Client: The target is a flavodoxin family protein: MKYAVLFDSRTGNTAQIADEIRGTLTQERCVGFGLQPLTQPADVVFLGSWCDRGGFSEAMKKIIADIHHQKVALFATCGYGMERAYFQRIEAKLREQAGDNEVVACFVCQGKMPITVRRRYEELLKDEKMKDAARSMIANFDHALSHPDETDLKQAEAFALRVAAAVDPI

The starting nanobody, numbered sequentially: EVQLVESGGGQVETGGSLRLSCQASGSTSRIKIMAWFRQRPGKEREFVATIRSSSDRITYGSSVKGRFTISRDNAKSTVYLQMNSLKPEDTAVYYCYATTRSRNSWGQGTQVTVSS

Structure prediction before any mutation:
Amino acid sequence: MKYAVLFDSRTGNTAQIADEIRGTLTQERCVGFGLQPLTQPADVVFLGSWCDRGGFSEAMKKIIADIHHQKVALFATCGYGMERAYFQRIEAKLREQAGDNEVVACFVCQGKMPITVRRRYEELLKDEKMKDAARSMIANFDHALSHPDETDLKQAEAFALRVAAAVDPI
Amino acid sequence: EVQLVESGGGQVETGGSLRLSCQASGSTSRIKIMAWFRQRPGKEREFVATIRSSSDRITYGSSVKGRFTISRDNAKSTVYLQMNSLKPEDTAVYYCYATTRSRNSWGQGTQVTVSS
């Protein structure tokens, strides 16, 4: 199985998942890796980014716009991770953004956020209207600090193997 | 290149146990990951379990966690799947899978049939 892992990573969360995918699969069959267009034929293309407003980043949407009628596997890392239902909404959005491609699997996990995000939430504590929301956002930030964790990496491994089973001939 | 041969399939009653074996041959020192997949009747192949050669990482599919155990015997280049508390929905062809840096390999499959 020839594959590519095309991804947009700002702080390393998505890159860590992309590294796990390639480390699980046959590395010599990887025809592209990183934030780049698809330039070689592949049996499946892994497409991933950090979550931007509940979906793919703008850079990744630009990459996807030039991919058509392709088997794809979708992944994302999100700063918010306190609710399973949120990950399901992200997966639905990613599938919508895949356009005319065939989605064979999808994977979303939480990822750590930079300290500047926490500082913004701490400023919101001073606003009586935003105080309860700010506490919730800080709790989520603190929960995200350990992510992607070993469980997330095991799930990324399982995701890559599910894709291999769907596209790799016996 | 790596060749994989499964054995230990058969027929068993609900609640029974089976142990599958997958023996690897060829370039076995290059194996990174060995895994079990299954294909239930009318379904696509699904992930069952994986074990890495260079670490203690083991991963299970949600439908088998707590009932199945993957293990390895490096001296025999063999990976096992101990299947306990078997259900009719575990009826499938079970495939061994292995990856190296350069190649992936599938076994021929072994049939497991769980009767009511």
């Amino acid at each position: 199985m020839k594959y590519a892992v095309l991804f947009d990573s700002r702080t390393g969360n998505t890159a860590q998942i992309a590294d796990e995918i390639r480390g699980t699969l046959t590395q010599e069959r990887c025809v592209g890796f990183g934030l780049q267009p698809l330039t070689q034929p592949a049996d499946v293309v892994f497409l991933g980014s950090w979550c931007d407003r509940g979906g793919f980043s703008e850079a990744m949407k630009k990459i996807i716009a030039d991919i058509h009628h392709q088997k794809v596997a979708l992944f994302a890392t999100c700063g918010y991770g306190m609710e399973r239902a949120y990950f399901q909404r992200i997966e639905a959005k990613l599938r919508e953004q895949a356009g005319d491609n065939e989605v064979v699997a999808c994977f979303v996990c939480q990822g750590k956020m930079p300290i500047t995000v926490r500082r913004r939430y701490e400023e919101l504590l001073k606003d009586e209207k935003m105080k309860d929301a700010a506490r919730s956002m800080i709790a989520n930030f603190d929960h995200a600090l350990s992510h992607p964790d070993e469980t997330d990496l095991k799930q990324a491994e399982a995701f890559a193997l599910r894709v291999a089973a769907a596209v790799d001939p016996i | 290149e790596v060749q994989l041969v499964e054995s230990g399939g058969g027929q068993v009653e609900t609640g029974g146990s089976l142990r599958l074996s997958c023996q690897a041959s060829g370039s076995t020192s290059r194996i990174k990951i060995m895994a079990w997949f299954r294909q239930r009747p009318g379904k696509e192949r699904e992930f069952v379990a994986t074990i890495r050669s260079s670490s203690d990482r083991i991963t299970y599919g949600s439908s088998v966690k707590g009932r199945f155990t993957i293990s390895r015997d490096n001296a025999k280049s063999t990976v096992y799947l101990q299947m306990n508390s078997l259900k009719p929905e575990d009826t499938a062809v079970y495939y061994c899978y292995a990856t190296t840096r350069s190649r992936n390999s599938w076994g021929q499959g072994t049939q497991v049939t769980v009767s009511s």

All structures and effects here are computed predictions about the interface, not measurements.

Could you check whether T50N gives the target a stronger partner?

Consultant: No, a weaker one is predicted. In CDR2, Asn50 keeps threonine's contact with target Leu161 and adds a hydrogen bond to Glu157. Burying a more polar group may cost more than that bond repays.

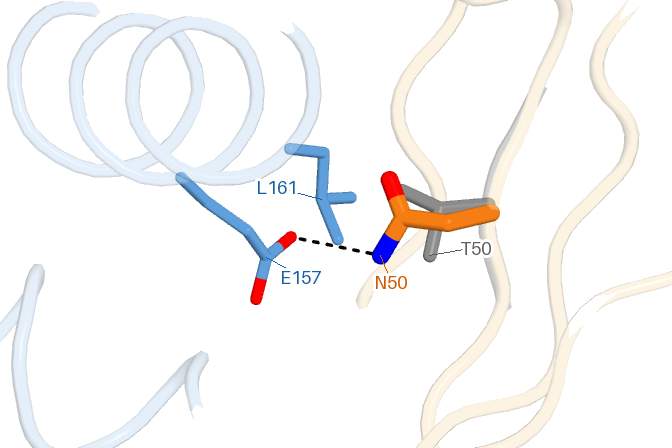
T50N with target Glu157 and Leu161: old side chain gray, new orange, target blue. Throughout, dashed lines are the polar contacts of just the one model drawn; a bond that most other predictions lack is treated as absent in the text.

Client: Tell me whether R57G+S102D affects binding.

Consultant: Predicted binding weakens sharply, with no reliable pose. Binder Arg57 loses salt bridges to target Glu20, Glu150 and Glu157, and Ser102 becomes acidic beside target Glu28. Either could be responsible.

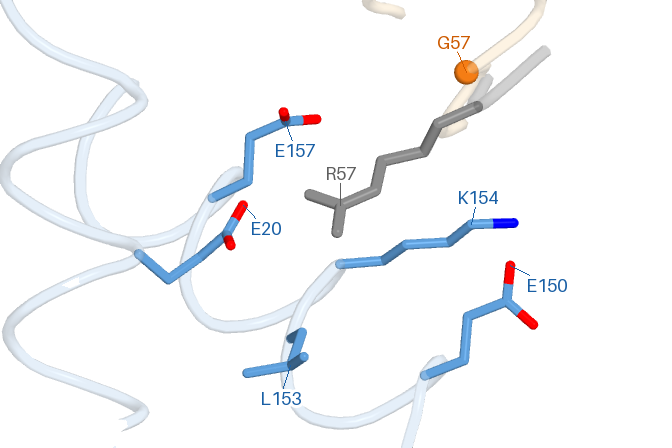
R57G with target Glu20, Glu150 and Glu157.

Client: Would the nanobody bind better or worse after T50L?

Consultant: Far worse, by prediction, and no convincing complex forms. Leucine may be too bulky where Thr50 meets target Leu161.

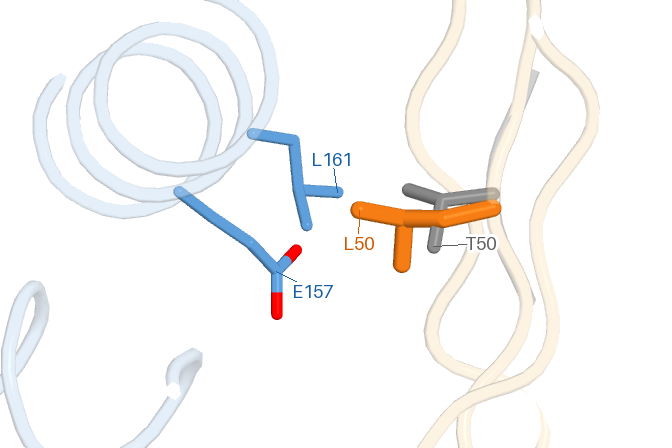
T50L with target Glu157 and Leu161.

Client: Assume S53M is introduced. Is binding predicted to drop?

Consultant: No, it's predicted to rise, so this variant becomes the parent. Neither residue at this CDR2 position steadily touches the target, suggesting an indirect effect. Hydrogen bonds appear between binder Ile58's backbone and target Lys154, and between binder Thr99 and target Thr24's backbone.

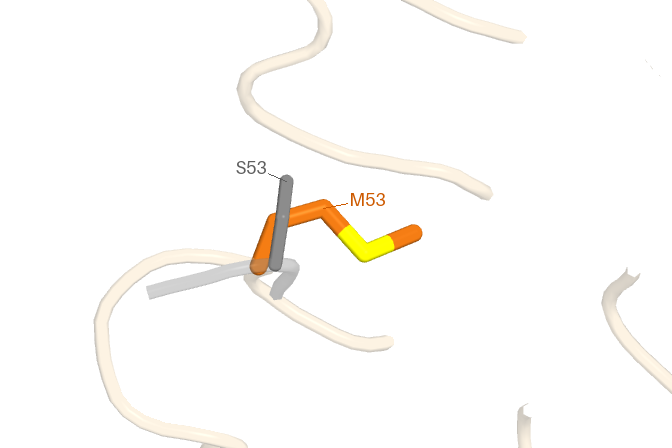
S53M, with no target residue close enough to draw.

Client: Does T99I make a stronger partner than the parent?

Consultant: Yes, a stronger one is predicted, and the edit carries forward. This CDR3 position trades its hydrogen bond for packing against target Leu25 and Leu161, greasy neighbors that probably suit isoleucine better.

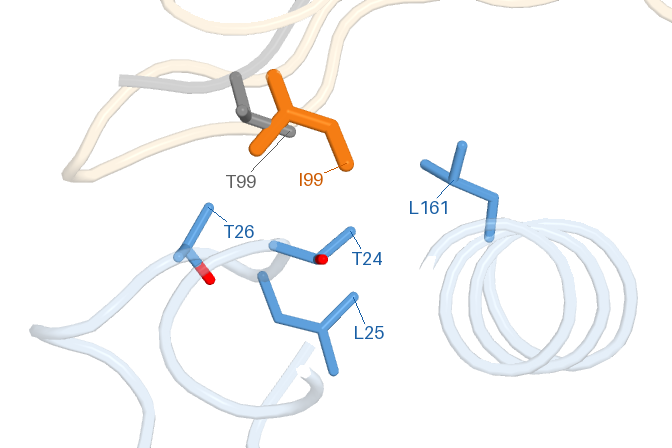
T99I with target Thr24, Leu25 and Leu161.

Client: Does R57V affect binding?

Consultant: Modelled binding weakens greatly. Short, neutral valine cannot replace arginine's salt bridges and only grazes target Lys154.

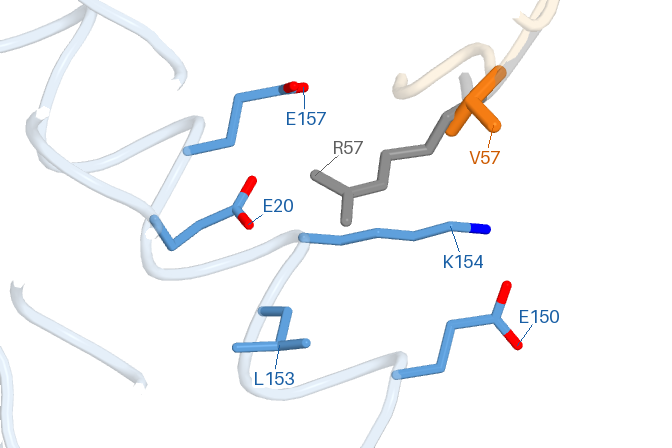
R57V with target Glu20, Glu150, Lys154 and Glu157.

Client: Better or worse after I58L?

Consultant: Neither, binding is expected to be similar, so the parent stays. This CDR2 residue bonds to target Lys154 through its backbone, which leucine does too.

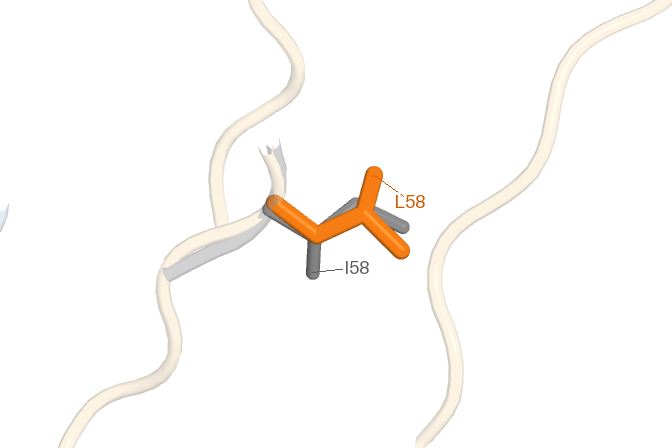
I58L, with no target residue near enough to show.

Client: With I33K+T50N, is binding predicted to drop?

Consultant: Yes, steeply. In CDR1, Ile33 rests against target Thr24 and Leu161; lysine gives up Leu161 and forms a salt bridge with Glu157, to which binder Asn50 also bonds. Lost hydrophobic packing may matter, but T50N is already unfavorable alone, so the lysine's share is uncertain.

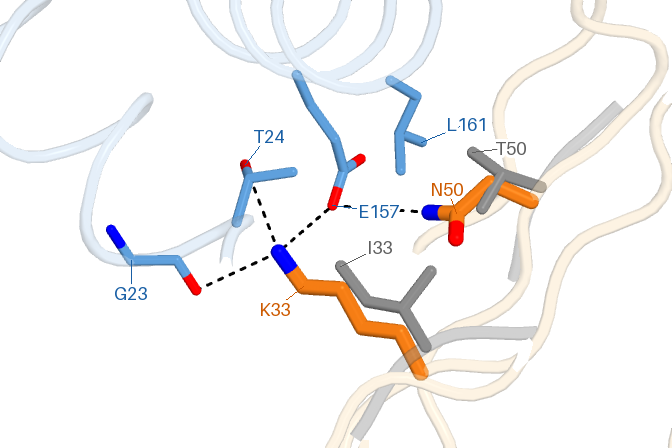
I33K+T50N with target Thr24, Glu157 and Leu161.

Client: Could you check whether Y97K+T100I makes a stronger partner?

Consultant: No, a much weaker one is predicted, without a dependable pose. In the parent's CDR3, Tyr97 lies against target Ala164, while Thr100 only brushes target Thr26. A charge replacing the ring may be costly, but the edits aren't separated.

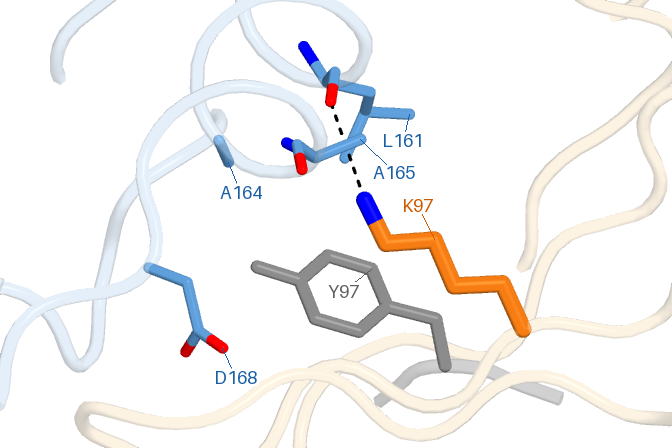
Y97K with target Leu161, Ala164 and Asp168.

Client: Tell me whether Y97I affects binding.

Consultant: It seems to: predicted binding weakens. Isoleucine loses tyrosine's contact with target Ala164 and finds no steady replacement, suggesting that hydrophobicity without the ring's reach is insufficient.

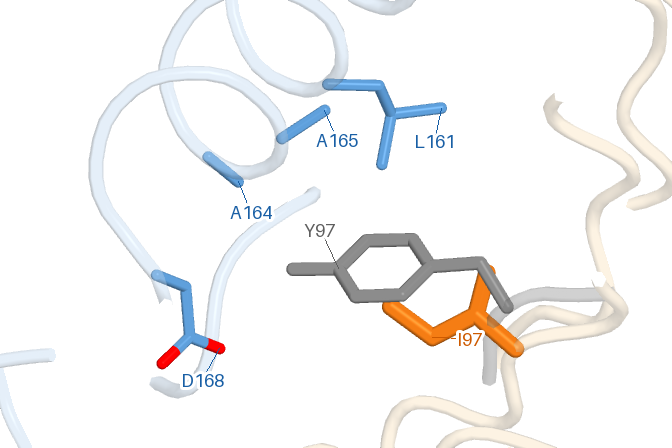
Y97I with target Leu161, Ala164 and Asp168.

Client: Would binding be better or worse after I58W?

Consultant: Neither, in the predictions, and the parent stands. The backbone bond to target Lys154 survives while neighboring hydrogen bonds shift. As with leucine, the side chain seems to matter little.

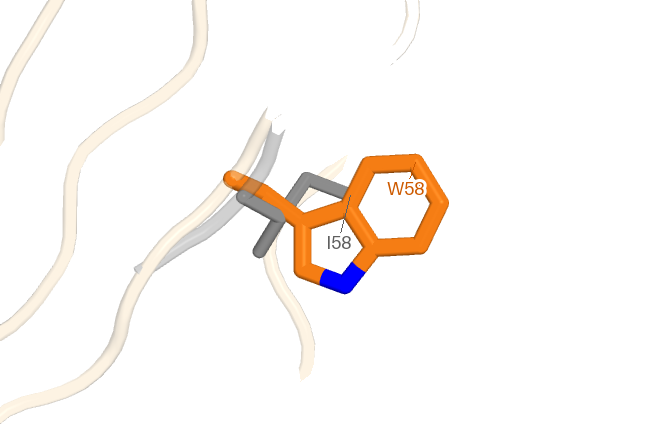
I58W, with no target residue within drawing range.

Client: Suppose N104Y is introduced. Is binding predicted to drop?

Consultant: No, it's predicted to stay level, and the edit isn't kept. In CDR3, asparagine's hydrogen bond to target Asp168 gives way to tyrosine packing against target Met1 and Thr26 and hydrogen bonding with Thr26. The trade apparently evens out.

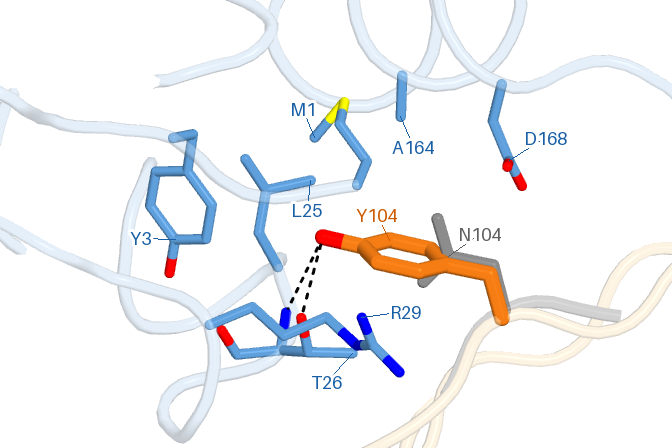
N104Y with target Met1, Thr26 and Asp168.

Client: Does R57D give the target a stronger partner?

Consultant: No, a far weaker one is expected. Aspartate pairs with target Lys154 but forfeits the bridges to Glu20, Glu150 and Glu157, an acidic cluster that probably repels it.

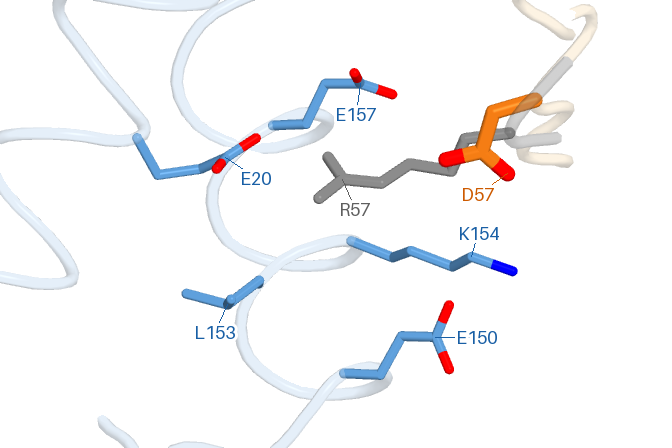
R57D with target Glu20, Glu150, Lys154 and Glu157.

Client: Does I99F+S102R affect binding?

Consultant: Computed binding weakens greatly. Phe99 keeps isoleucine's leucine contacts and reaches target Gln27 and Glu28, while Arg102 loses serine's backbone bond to target Arg29. Binder Lys32 also lets go of the target backbone at Gly23 and Leu25. This variant alone can't apportion the damage.

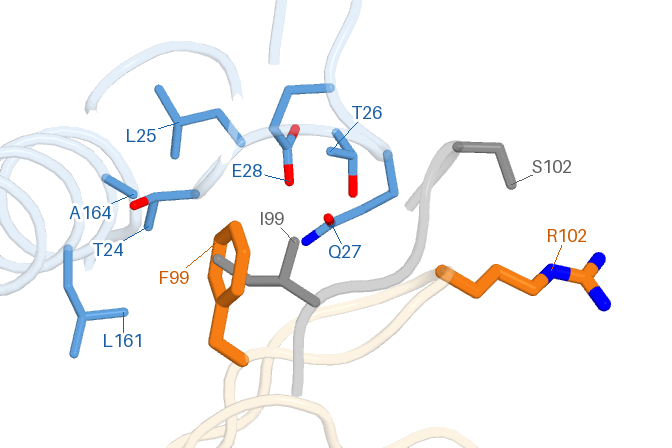
I99F+S102R with target Leu25, Gln27, Glu28 and Leu161.

Client: Better or worse after R57L?

Consultant: Far worse, by prediction, with no trustworthy pose. Leucine offers the target's glutamates bulk without charge, again suggesting that arginine's salt bridges are what count.

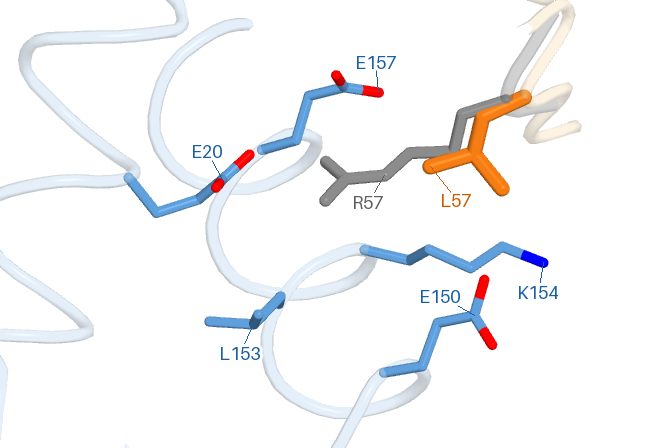
R57L with target Glu20, Glu150 and Glu157.

Client: Assume I99F alone. Is binding predicted to drop?

Consultant: Yes, sharply, even without S102R. The ring adds contacts with target Thr24 and Ala164, but binder Lys32 loses its bond to target Leu25, and binder Ile33 leaves Thr24. Phenylalanine may overfill the space and displace its neighbors.

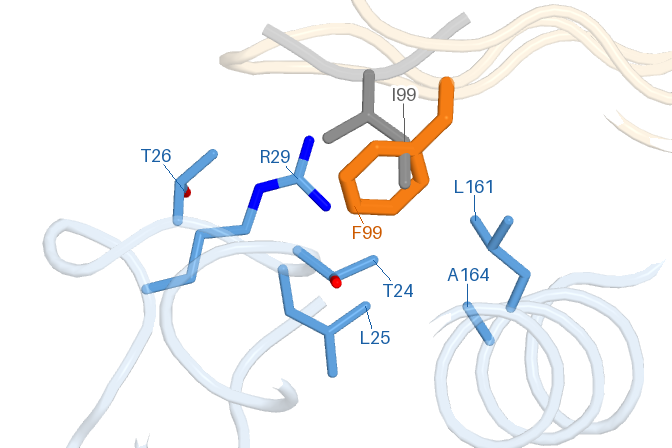
I99F with target Thr24, Leu25, Leu161 and Ala164.

Client: Could you check whether M34V+N104A makes a stronger partner?

Consultant: Yes, a stronger one is predicted, and it becomes the parent. Position 34 in CDR1 has no steady target contact before or after, and Ala104 gives up the hydrogen bond to target Asp168. Binder Arg101 gains packing against target Gln27 and Glu28, while Ile99 exchanges target Leu161 for Thr26. CDR3 may settle more comfortably, though neither edit can be credited alone.

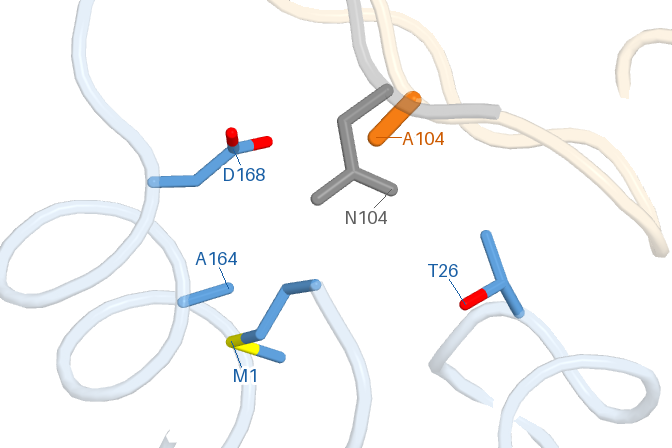
N104A with target Thr26 and Asp168.

Client: Tell me whether I33H+T100Y affects binding.

Consultant: It seems to: modelled binding weakens. His33 hydrogen bonds to target Thr24 and Glu157 but loses isoleucine's contact with Leu161. Position 100 goes from glancing contacts to a backbone bond with target Thr26, while binder Lys32 loses bonds to target Thr24 and Gln27. The losses may outweigh the gains, and either edit could be responsible.

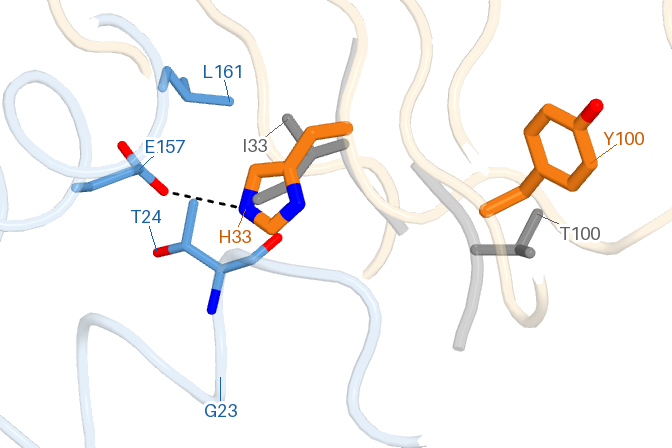
I33H+T100Y with target Thr24, Glu157 and Leu161.

Client: Which design comes out best?

Consultant: The one carrying S53M+T99I+M34V+N104A, predicted to bind far better than the start, with a confidently modelled interface: EVQLVESGGGQVETGGSLRLSCQASGSTSRIKIVAWFRQRPGKEREFVATIRMSSDRITYGSSVKGRFTISRDNAKSTVYLQMNSLKPEDTAVYYCYAITRSRASWGQGTQVTVSS

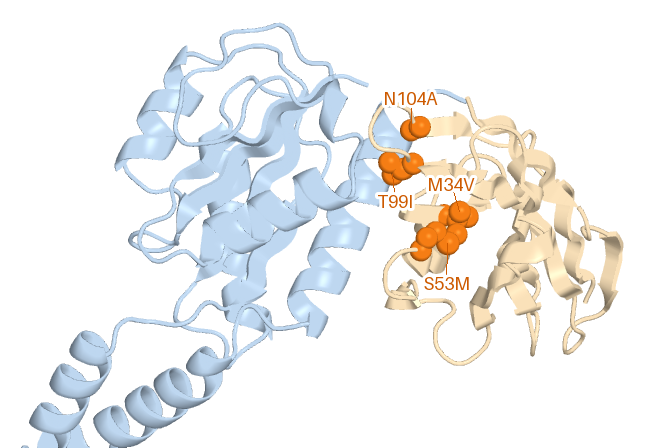
The final complex, with the target pale blue, the binder pale orange and changed side chains as orange spheres.

Client: What does this target want from a binder?

Consultant: The predictions favor long, positive side chains facing target Glu20, Glu150 and Glu157. Binder Arg57 supplies one, and every replacement tried fares far worse; Arg52 shares that patch.

Around target Leu25, Leu161 and Ala164, they favor well-fitted packing from the binder: isoleucine at 99, small threonine at 50, tyrosine at 97 and probably isoleucine at 33. Binder Lys32 and Arg101 hold the target backbone between Gly23 and Glu28, while framework Phe37, Phe47, Tyr95 and Trp106 cover the target from Ala158 to Ile170, though no edit tests these. Binder positions 58 and 104 look tolerant, and a position without direct contact, such as 53, can still help.

The predictions argue against removing the charge at 57, enlarging 50 or 99, and trading hydrophobic packing near target Leu161 for extra polar contacts.